# Designing a minibinder against a chemotaxis receptor's helical domain

The target is an Acidobacteriota protein annotated as containing a chemotaxis methyl-accepting receptor HlyB-like four-helix bundle (4HB MCP) domain.

Target sequence: MMIIASVETYAQKKRPTTTKRRPAATAPAVVDMRPEASQVSEQITIFTKFLYVYGKIVNGLEFAEDQAKRGQVTPEIVAQNRKSKEALVANINGLRVGIEKIVQEFKSNPRMQVQYLKLSYASEAAANAEQLASASRYDEAGQAMVTAIQRMAETMLSMRLM

The site is a mostly helical surface, running roughly from Met33 to Glu62 and from Tyr138 to Arg160. The 82-residue starting binder lays its long first helix along this surface, then turns through a loop into a second helix near the target's Thr45 and Tyr52.

Starting binder: MSKASKAKRFFARIRPILKRIFDQLIEIYEETGLMDEKEIKKRKKEYKEYLDTMGEYAYYEEFIDDDDEDEDEDKKKKKKKK

Co-folded model of the target and the binder:
Amino acid sequence: MMIIASVETYAQKKRPTTTKRRPAATAPAVVDMRPEASQVSEQITIFTKFLYVYGKIVNGLEFAEDQAKRGQVTPEIVAQNRKSKEALVANINGLRVGIEKIVQEFKSNPRMQVQYLKLSYASEAAANAEQLASASRYDEAGQAMVTAIQRMAETMLSMRLM
Amino acid sequence: MSKASKAKRFFARIRPILKRIFDQLIEIYEETGLMDEKEIKKRKKEYKEYLDTMGEYAYYEEFIDDDDEDEDEDKKKKKKKK
């Protein structure tokens, strides 16, 4: 092994010839991806915690909205319900923004382009959930958030296969 | 119309999907070293707690079709015996 080739800096050289080479953990691939995996895993936890608050809130929102359509609630209750829905939608937006920050970090990393793409599908699912919740399609919005979690898990799976 | 039933159906629908996802995640964590053993154990416990909580909302309605009674004890006894 001689002097290092000019352009093939350590990055390429590490990949093909450097040793670590266990296919699943070439050069410190697994170690290098711990921070990224931790970020995605935390988002999965945040979404899951939200989903269970979500399921309880949505039940009340649907009841109140149904009663409002029948004229069976005061204007005060209508306004209160609207505020609760707006807060719910804002929380989903916050979840999407959290994913999108990570998507942008992965996008700027040439080694994470597969993960960037897969994670952007999770961001898209969260955006879909936000739109559905805004339209009071709460069951479908919840399913879209589960889809986002699935896409995040697939992103983590792709880290294993690097 | 029972709106509570709708929320319980939501949890019943998503819980098995989430369980499968969480089982896959734990397998990935253990296989890859992306997370150390203490953190894996913590995640397992957290995921189980989330699933159990969702199951309480979804599962309980299945055999308490008749209004759970608010714990007038009498119903409580009946359920425990069987």
């Amino acid at each position: 092994m001689m002097i290092i080739a000019s352009v093939e800096t350590y990055a390429q050289k590490k990949r093909p010839t450097t040793t670590k080479r266990r296919p699943a953990a070439t050069a410190p691939a697994v170690v290098d991806m711990r921070p990224e995996a931790s970020q995605v895993s935390e988002q999965i936890t945040i979404f899951t915690k939200f989903l269970y608050v979500y399921g309880k809130i949505v039940n009340g929102l649907e009841f109140a909205e149904d009663q409002a359509k029948r004229g069976q609630v005061t204007p005060e209750i209508v306004a209160q319900n609207r505020k609760s829905k707006e807060a719910l939608v804002a929380n989903i937006n916050g979840l999407r923004v959290g994913i999108e920050k990570i998507v942008q970090e992965f996008k700027s990393n040439p080694r994470m382009q597969v993960q960037y793409l897969k994670l952007s599908y999770a961001s898209e699912a969260a955006a879909n959930a936000e739109q559905l919740a805004s339209a009071s399609r709460y069951d479908e919005a919840g399913q879209a958030m589960v889809t986002a979690i699935q896409r995040m898990a697939e992103t983590m799976l792709s880290m294993r296969l690097m | 119309m029972s709106k509570a039933s709708k929320a319980k159906r939501f949890f019943a629908r998503i819980r098995p999907i989430l369980k499968r996802i969480f089982d896959q995640l734990i397998e990935i964590y253990e296989e890859t070293g992306l997370m150390d053993e203490k953190e894996i154990k913590k995640r397992k416990k957290e995921y189980k707690e989330y699933l159990d909580t969702m199951g309480e909302y979804a599962y309980y309605e299945e055999f308490i079709d008749d209004d759970d009674e608010d714990e007038d004890e009498d119903k409580k006894k009946k359920k425990k015996k069987k």

All structures and outcomes here are computed from predicted interfaces, and none is measured. Each step alters the running best, initially the starting binder, and is compared with it.

## The connecting loop and the first helix

Step 1 puts tyrosine in place of both Gly33 and Met35 in the binder's loop. The glycine makes a backbone hydrogen bond to the target's Arg34, and the methionine only grazes the target's Ser41. The result is much less likely to bind, by the model, and is dropped. Tyr33 merely brushes Arg34, Tyr35 finds no lasting partner, and distant contacts lapse, including the salt bridge from binder Arg13 to target Asp139. The two rings may disturb how the loop seats the helices.

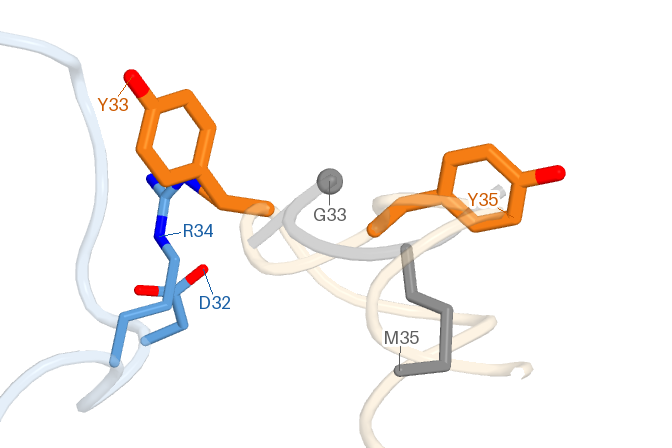
Tyrosine in place of Gly33 and Met35 near target Asp32 and Arg34, with the old binder overlaid on the new pose, old side chains gray, new ones orange and target residues blue. Throughout, dashed lines are the polar contacts of just the one model drawn; the text follows the consensus of the predictions, so the two can differ.

Step 2 tries leucine in place of Lys6, which rests against the target's Glu62 and forms a salt bridge with it near the start of the first helix. Predicted binding weakens, so lysine stays. Leu6 makes only a backbone hydrogen bond to the target's Asn59, apparently giving up the charge pair without gaining any packing.

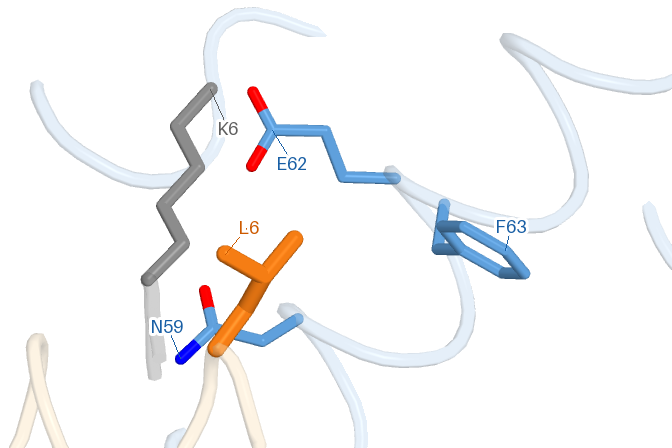
Leucine in place of Lys6, with target Asn59, Glu62 and Phe63.

Step 3 combines methionine in place of Leu25 with leucine in place of Glu46. Leu25 nestles among the target's Ile44, Ala153 and Met156, while Glu46 hardly reaches the target's Thr45. This design is predicted to bind far more weakly and is discarded. Met25 keeps Ile44 but trades the other two partners for Ser41, and Leu46 remains marginal. A flexible, unbranched chain may fill the hydrophobic hollow poorly, though the substitutions are not tested separately.

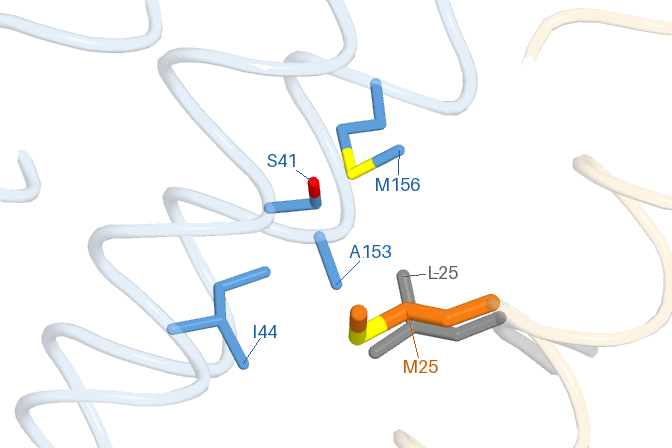
Methionine in place of Leu25, with target Ser41, Ile44, Ala153 and Met156.

In step 4 the binder takes tyrosine in place of Phe11 and glutamine in place of Met54. Phe11 covers the target's Tyr52, Gly55 and Lys56, and Met54 also leans on Tyr52. By the model, binding becomes much less likely, and neither is kept. Tyr11 still meets Tyr52 and Gly55 and hydrogen-bonds to the target backbone there, but Gln54 loses steady contact. Added polarity seems a poor trade for nonpolar cover around Tyr52.

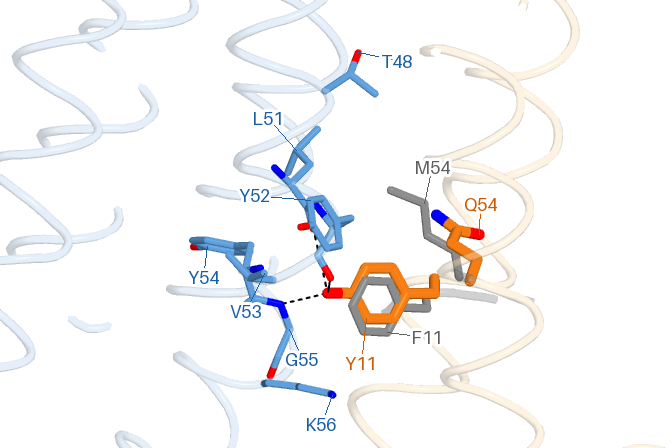
Tyrosine in place of Phe11 and glutamine in place of Met54, with target residues including Leu51, Tyr52, Gly55 and Lys56.

Step 5 tests tyrosine in place of Gly33 alone, at the backbone link to the target's Arg34. The variant is predicted to bind more weakly, and glycine remains. Again the hydrogen bond disappears and the ring only skims Arg34. Glycine probably allows a turn that tyrosine adopts less readily. The larger loss in step 1 suggests that replacing Met35 carries its own cost there.

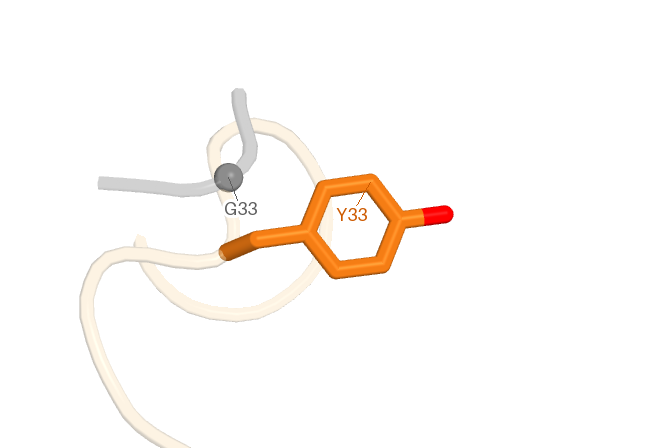
Tyrosine in place of Gly33, with no target residue near enough to be drawn.

Step 6 places tyrosine at Leu18, which touches the target's Ile149, and isoleucine in place of Leu25, in the hollow beside the target's Ile44 and Ala153. The pair is far less likely to bind, by the model, and is set aside. The binder has no reliable placement, so new contacts cannot be read. A bulky polar ring or a branch close to the backbone could each spoil the fit.

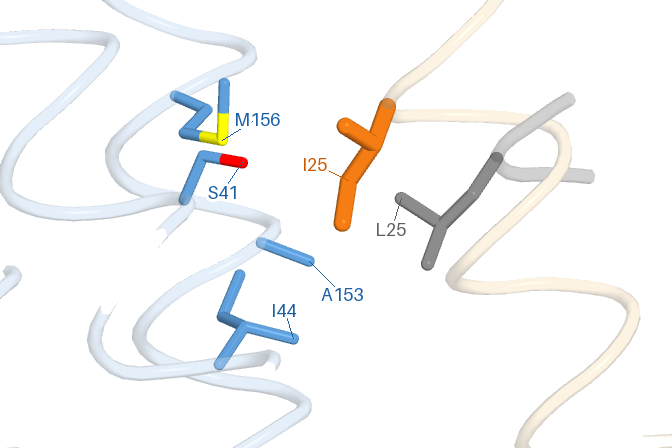
Isoleucine in place of Leu25, with target Ser41, Ile44, Ala153 and Met156.

## Along the first helix and its flanks

Step 7 brings valine in place of Ile28, which lies against the target's Leu157, and lysine in place of Arg43, which hydrogen-bonds to the target's Thr45 from the second helix. The design is predicted to bind more tightly and becomes the running best. Both new residues keep the old partners, while binder Lys6 loses its packing against target Glu62 but retains the salt bridge. These contacts do not explain the gain, and neither substitution can be credited alone.

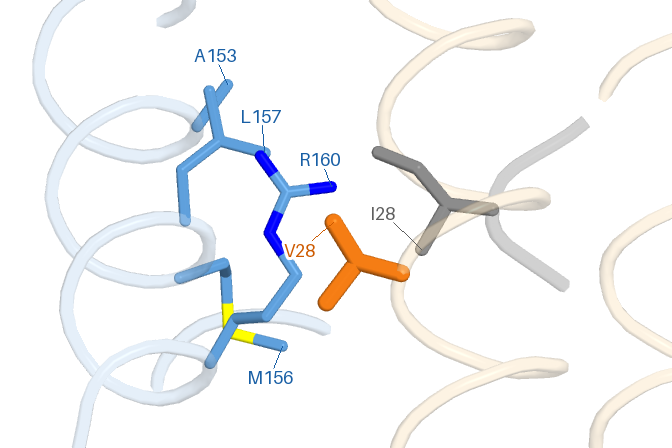
Valine in place of Ile28, with target Ala153, Met156, Leu157 and Arg160.

Step 8 pairs glutamate in place of Leu25, among the target's Ile44, Ala153 and Met156, with phenylalanine in place of Lys82, a tail residue with no stable target contact. Predicted binding is much weaker, and the running best stands. The model cannot settle on a trustworthy pose. Burying a carboxylate among nonpolar side chains is the likelier cause, although the tail substitution is not ruled out.

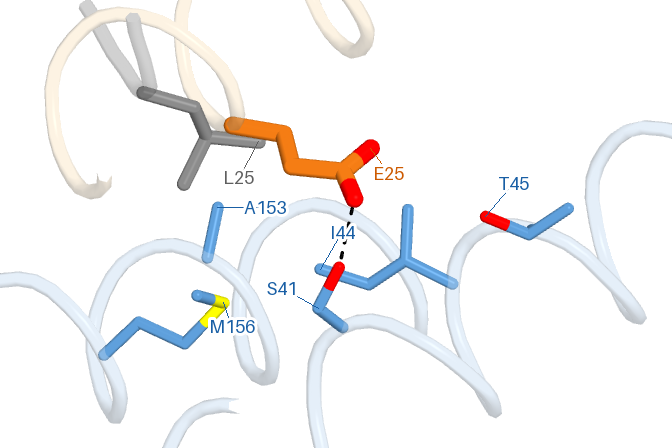
Glutamate in place of Leu25, with target Ser41, Ile44, Thr45, Ala153 and Met156.

Step 9 tries phenylalanine in place of Lys6, the salt-bridge partner of the target's Glu62. The model finds this design more likely to bind, and it is carried forward. The ring contacts the target's Tyr54, Gly55, Val58, Glu62, Tyr138 and Asp139, and the backbones of binder residues 6 and 7 hydrogen-bond to target Asn59. A broad aromatic face apparently spans both target helices and more than repays the lost salt bridge, which leucine does not do in step 2.

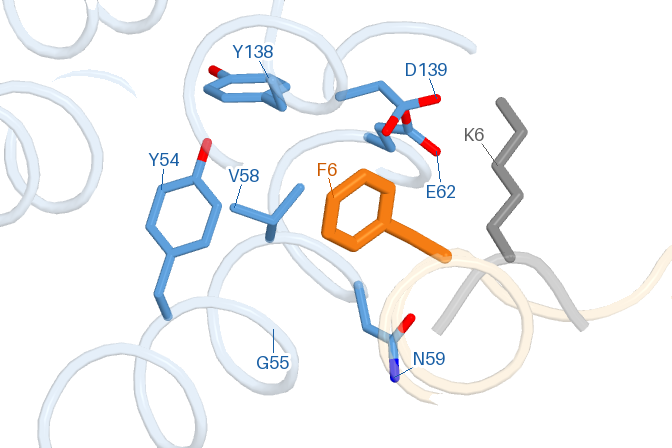
Phenylalanine in place of Lys6, with target Tyr54, Gly55, Val58, Asn59, Glu62, Tyr138 and Asp139.

Step 10 uses methionine in place of that Phe6 and leucine in place of Phe11, whose ring lies over the target's Tyr52, Gly55 and Lys56. This version is predicted to bind more weakly, so both phenylalanines stay. Met6 reaches only the target's Glu62 and Asp139, and Leu11 only Tyr52. Both lose Gly55, suggesting that flat rings suit the surface a glycine leaves open, though each one's share of the loss is unknown.

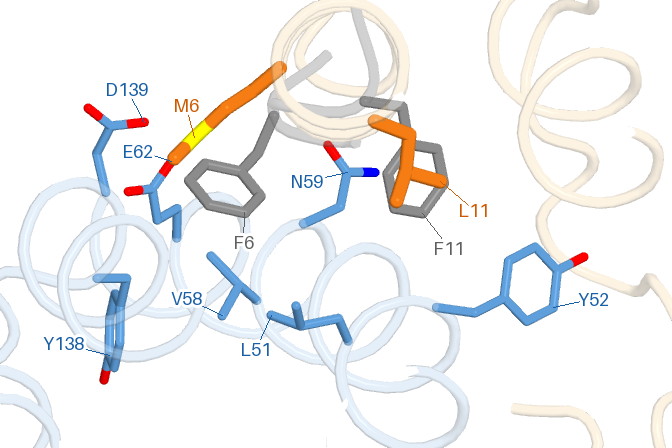
Methionine in place of Phe6 and leucine in place of Phe11, with target residues including Tyr52, Val58, Glu62, Tyr138 and Asp139.

Step 11 introduces phenylalanine in place of Leu25, currently touching the target's Ile44 and Ala153, and alanine in place of Leu34, a loop residue against the target's Arg34, Ala37 and Ser38. Binding is far less likely, by the model, and both leucines are retained. Phe25 meets Ile44 and Met156 but loses Ala153, while Ala34 keeps only Arg34. The ring may be too large for the hollow, and alanine too small to anchor the loop.

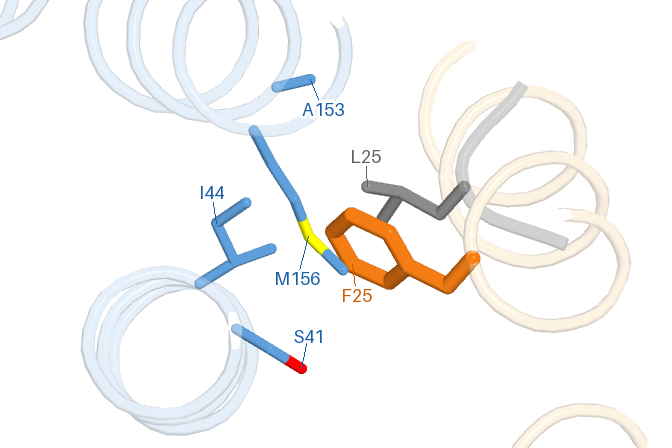
Phenylalanine in place of Leu25, with target Ser41, Ile44, Ala153 and Met156.

Step 12 has leucine in place of Ala7, which touches and hydrogen-bonds to the target's Asn59, and glutamine in place of Glu27, which lightly brushes the target's Arg160. Predicted binding is about the same, and neither is adopted. Leu7 keeps Asn59 and adds the target's Gly55 and Lys56, while Gln27 has no consistent partner. Position 7 seems to have room for bulk, with no net benefit in this pairing.

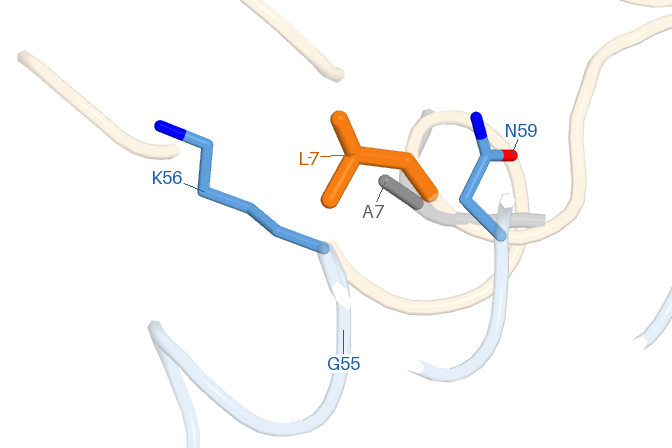
Leucine in place of Ala7, with target Gly55, Lys56 and Asn59.

## Around Tyr52 and the second helix

Step 13 puts threonine in place of Ser5, which just reaches the target's Asn59, and leucine in place of Thr53, which rests on the target's Tyr52. Tighter binding is predicted, making this the running best. Thr5 stays peripheral and Leu53 keeps Tyr52. Elsewhere, binder Phe10 regains target Gly55, and Ile14 takes over from Leu18 against target Leu51. Leucine plausibly offers the tyrosine ring a better nonpolar partner and favors the helix, but its effect is not isolated.

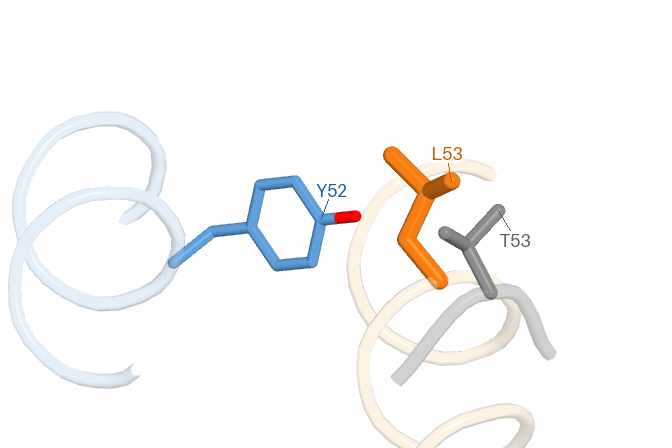
Leucine in place of Thr53, with target Tyr52.

Step 14 tests methionine in place of Tyr57, which lies against the target's Tyr52 and Lys56. The model sees little change in the likelihood of binding, and tyrosine stays. Met57 makes only glancing contact with either residue, so the ring's packing at this edge probably contributes little.

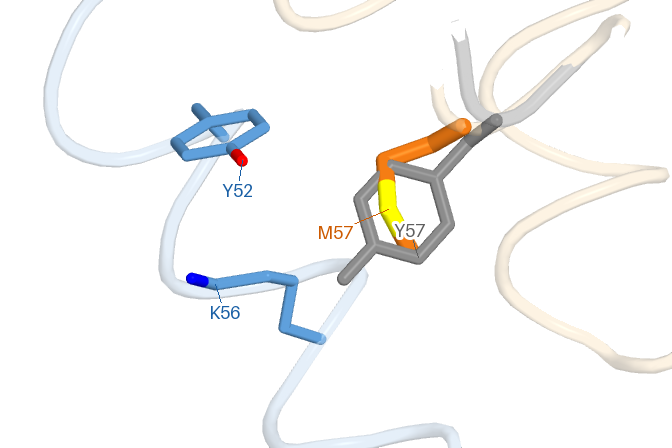
Methionine in place of Tyr57, with target Tyr52 and Lys56.

Step 15 combines histidine in place of Phe11, over the target's Tyr52 and Gly55, with lysine in place of Ile21, against the target's Ile149 and Gln150. The design is less likely to bind, by the model, and is not kept. His11 holds Tyr52 and hydrogen-bonds to the target backbone but loses Gly55, and Lys21 retains only Gln150. As in step 4, new hydrogen bonds appear not to compensate for lost hydrophobic contact.

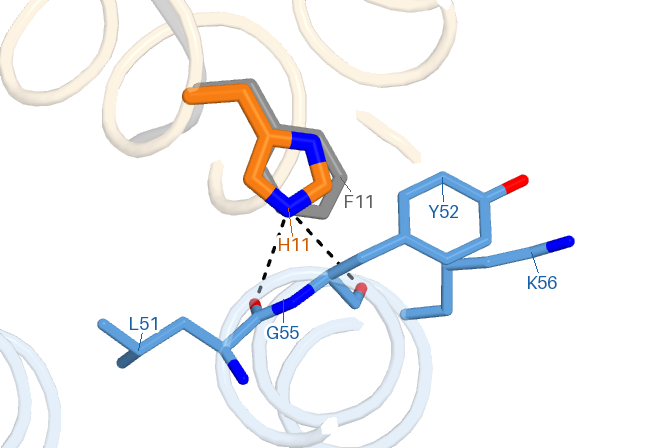
Histidine in place of Phe11, with target Leu51, Tyr52, Gly55 and Lys56.

Step 16 tries aspartate in place of Glu46, now hydrogen-bonded to the target's Thr45, and glutamate in place of Tyr60, which has no regular target partner. Predicted strength hardly moves, and the running best is unchanged. Neither new residue holds a contact, and the bond from binder Gly33 to target Arg34 also lapses. Both hydrogen bonds look dispensable, so Gly33 may matter more for loop shape than for its bond.

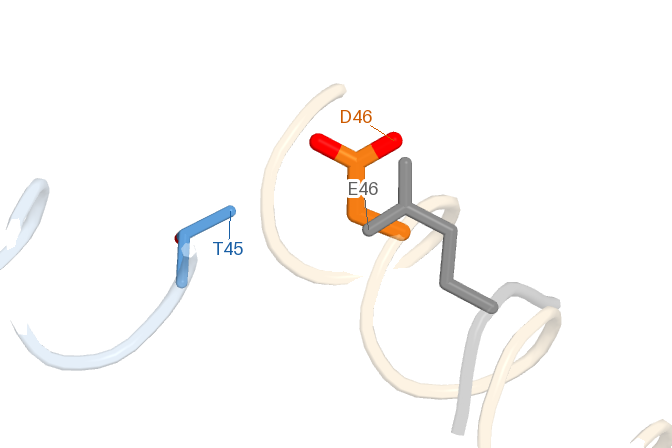
Aspartate in place of Glu46, with target Thr45.

Step 17 sets serine in place of Thr32, which touches the target's Arg160, and glutamate in place of Tyr57, beside the target's Tyr52 and Lys56. The result is about as likely to bind, by the model, and is not taken forward. Ser32 keeps Arg160, while Glu57 gives up Tyr52 and forms a salt bridge with Lys56. Such an exposed charge pair probably adds little, consistent with a tolerant position 57.

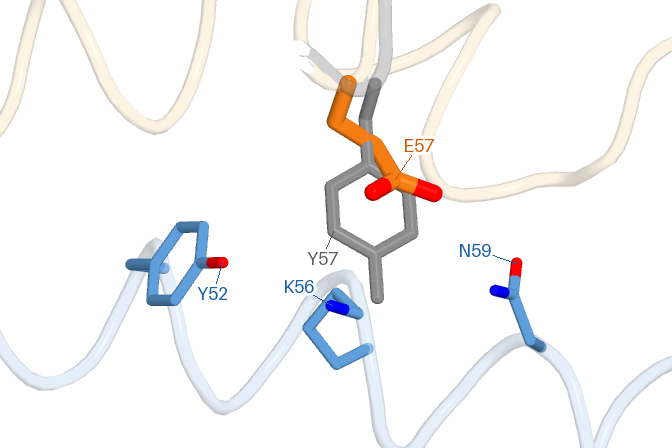
Glutamate in place of Tyr57, with target Tyr52, Lys56 and Asn59.

## The assembled interface

The best design overall comes from step 13 and carries Thr5, Phe6, Val28, Lys43 and Leu53. It is predicted to bind much more tightly than the starting binder, with a confidently modelled interface.

Final binder: MSKATFAKRFFARIRPILKRIFDQLIEVYEETGLMDEKEIKKKKKEYKEYLDLMGEYAYYEEFIDDDDEDEDEDKKKKKKKK

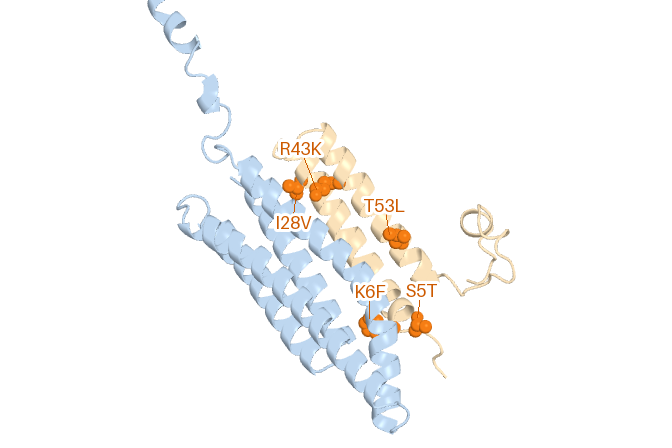
The final complex, with the target pale blue, the binder pale orange and side chains that differ from the start as orange spheres.

## What the target wants

The predictions favor a hydrophobic stripe along the binder's first helix, with flat aromatic rings at one end. The clearest evidence is for phenylalanine at position 6, spanning the target's Tyr54, Val58 and Tyr138. Binder Phe10 and Phe11 flank the target's Gly55, and Ile14, Ile17, Leu18 and Ile21 continue over the target's Leu51, Val146 and Ile149. Leu25 fills the hollow at the target's Ile44, Ala153 and Met156. Every design replacing Phe11 or Leu25 fares worse in the model, by a large margin for Leu25, although each also carries a second substitution.

Beyond that stripe, the predictions favor glycine at binder position 33, with Leu34 and Met35 left in place, and nonpolar residues at 53 and 54 against the target's Tyr52. Val28 with Lys43 is favored as a pair. Salt bridges from binder Arg9, Arg13 and Glu31 to target Glu62, Asp139 and Arg160 line the rim, but are not tested directly. Binder positions 7, 27, 32, 57 and 60 tolerate the substitutions tried, as does aspartate at 46.

The predictions argue against putting charge or polarity into the stripe, reshaping position 25, replacing the loop glycine with a bulky ring, or using an aliphatic chain where an aromatic face covers the target.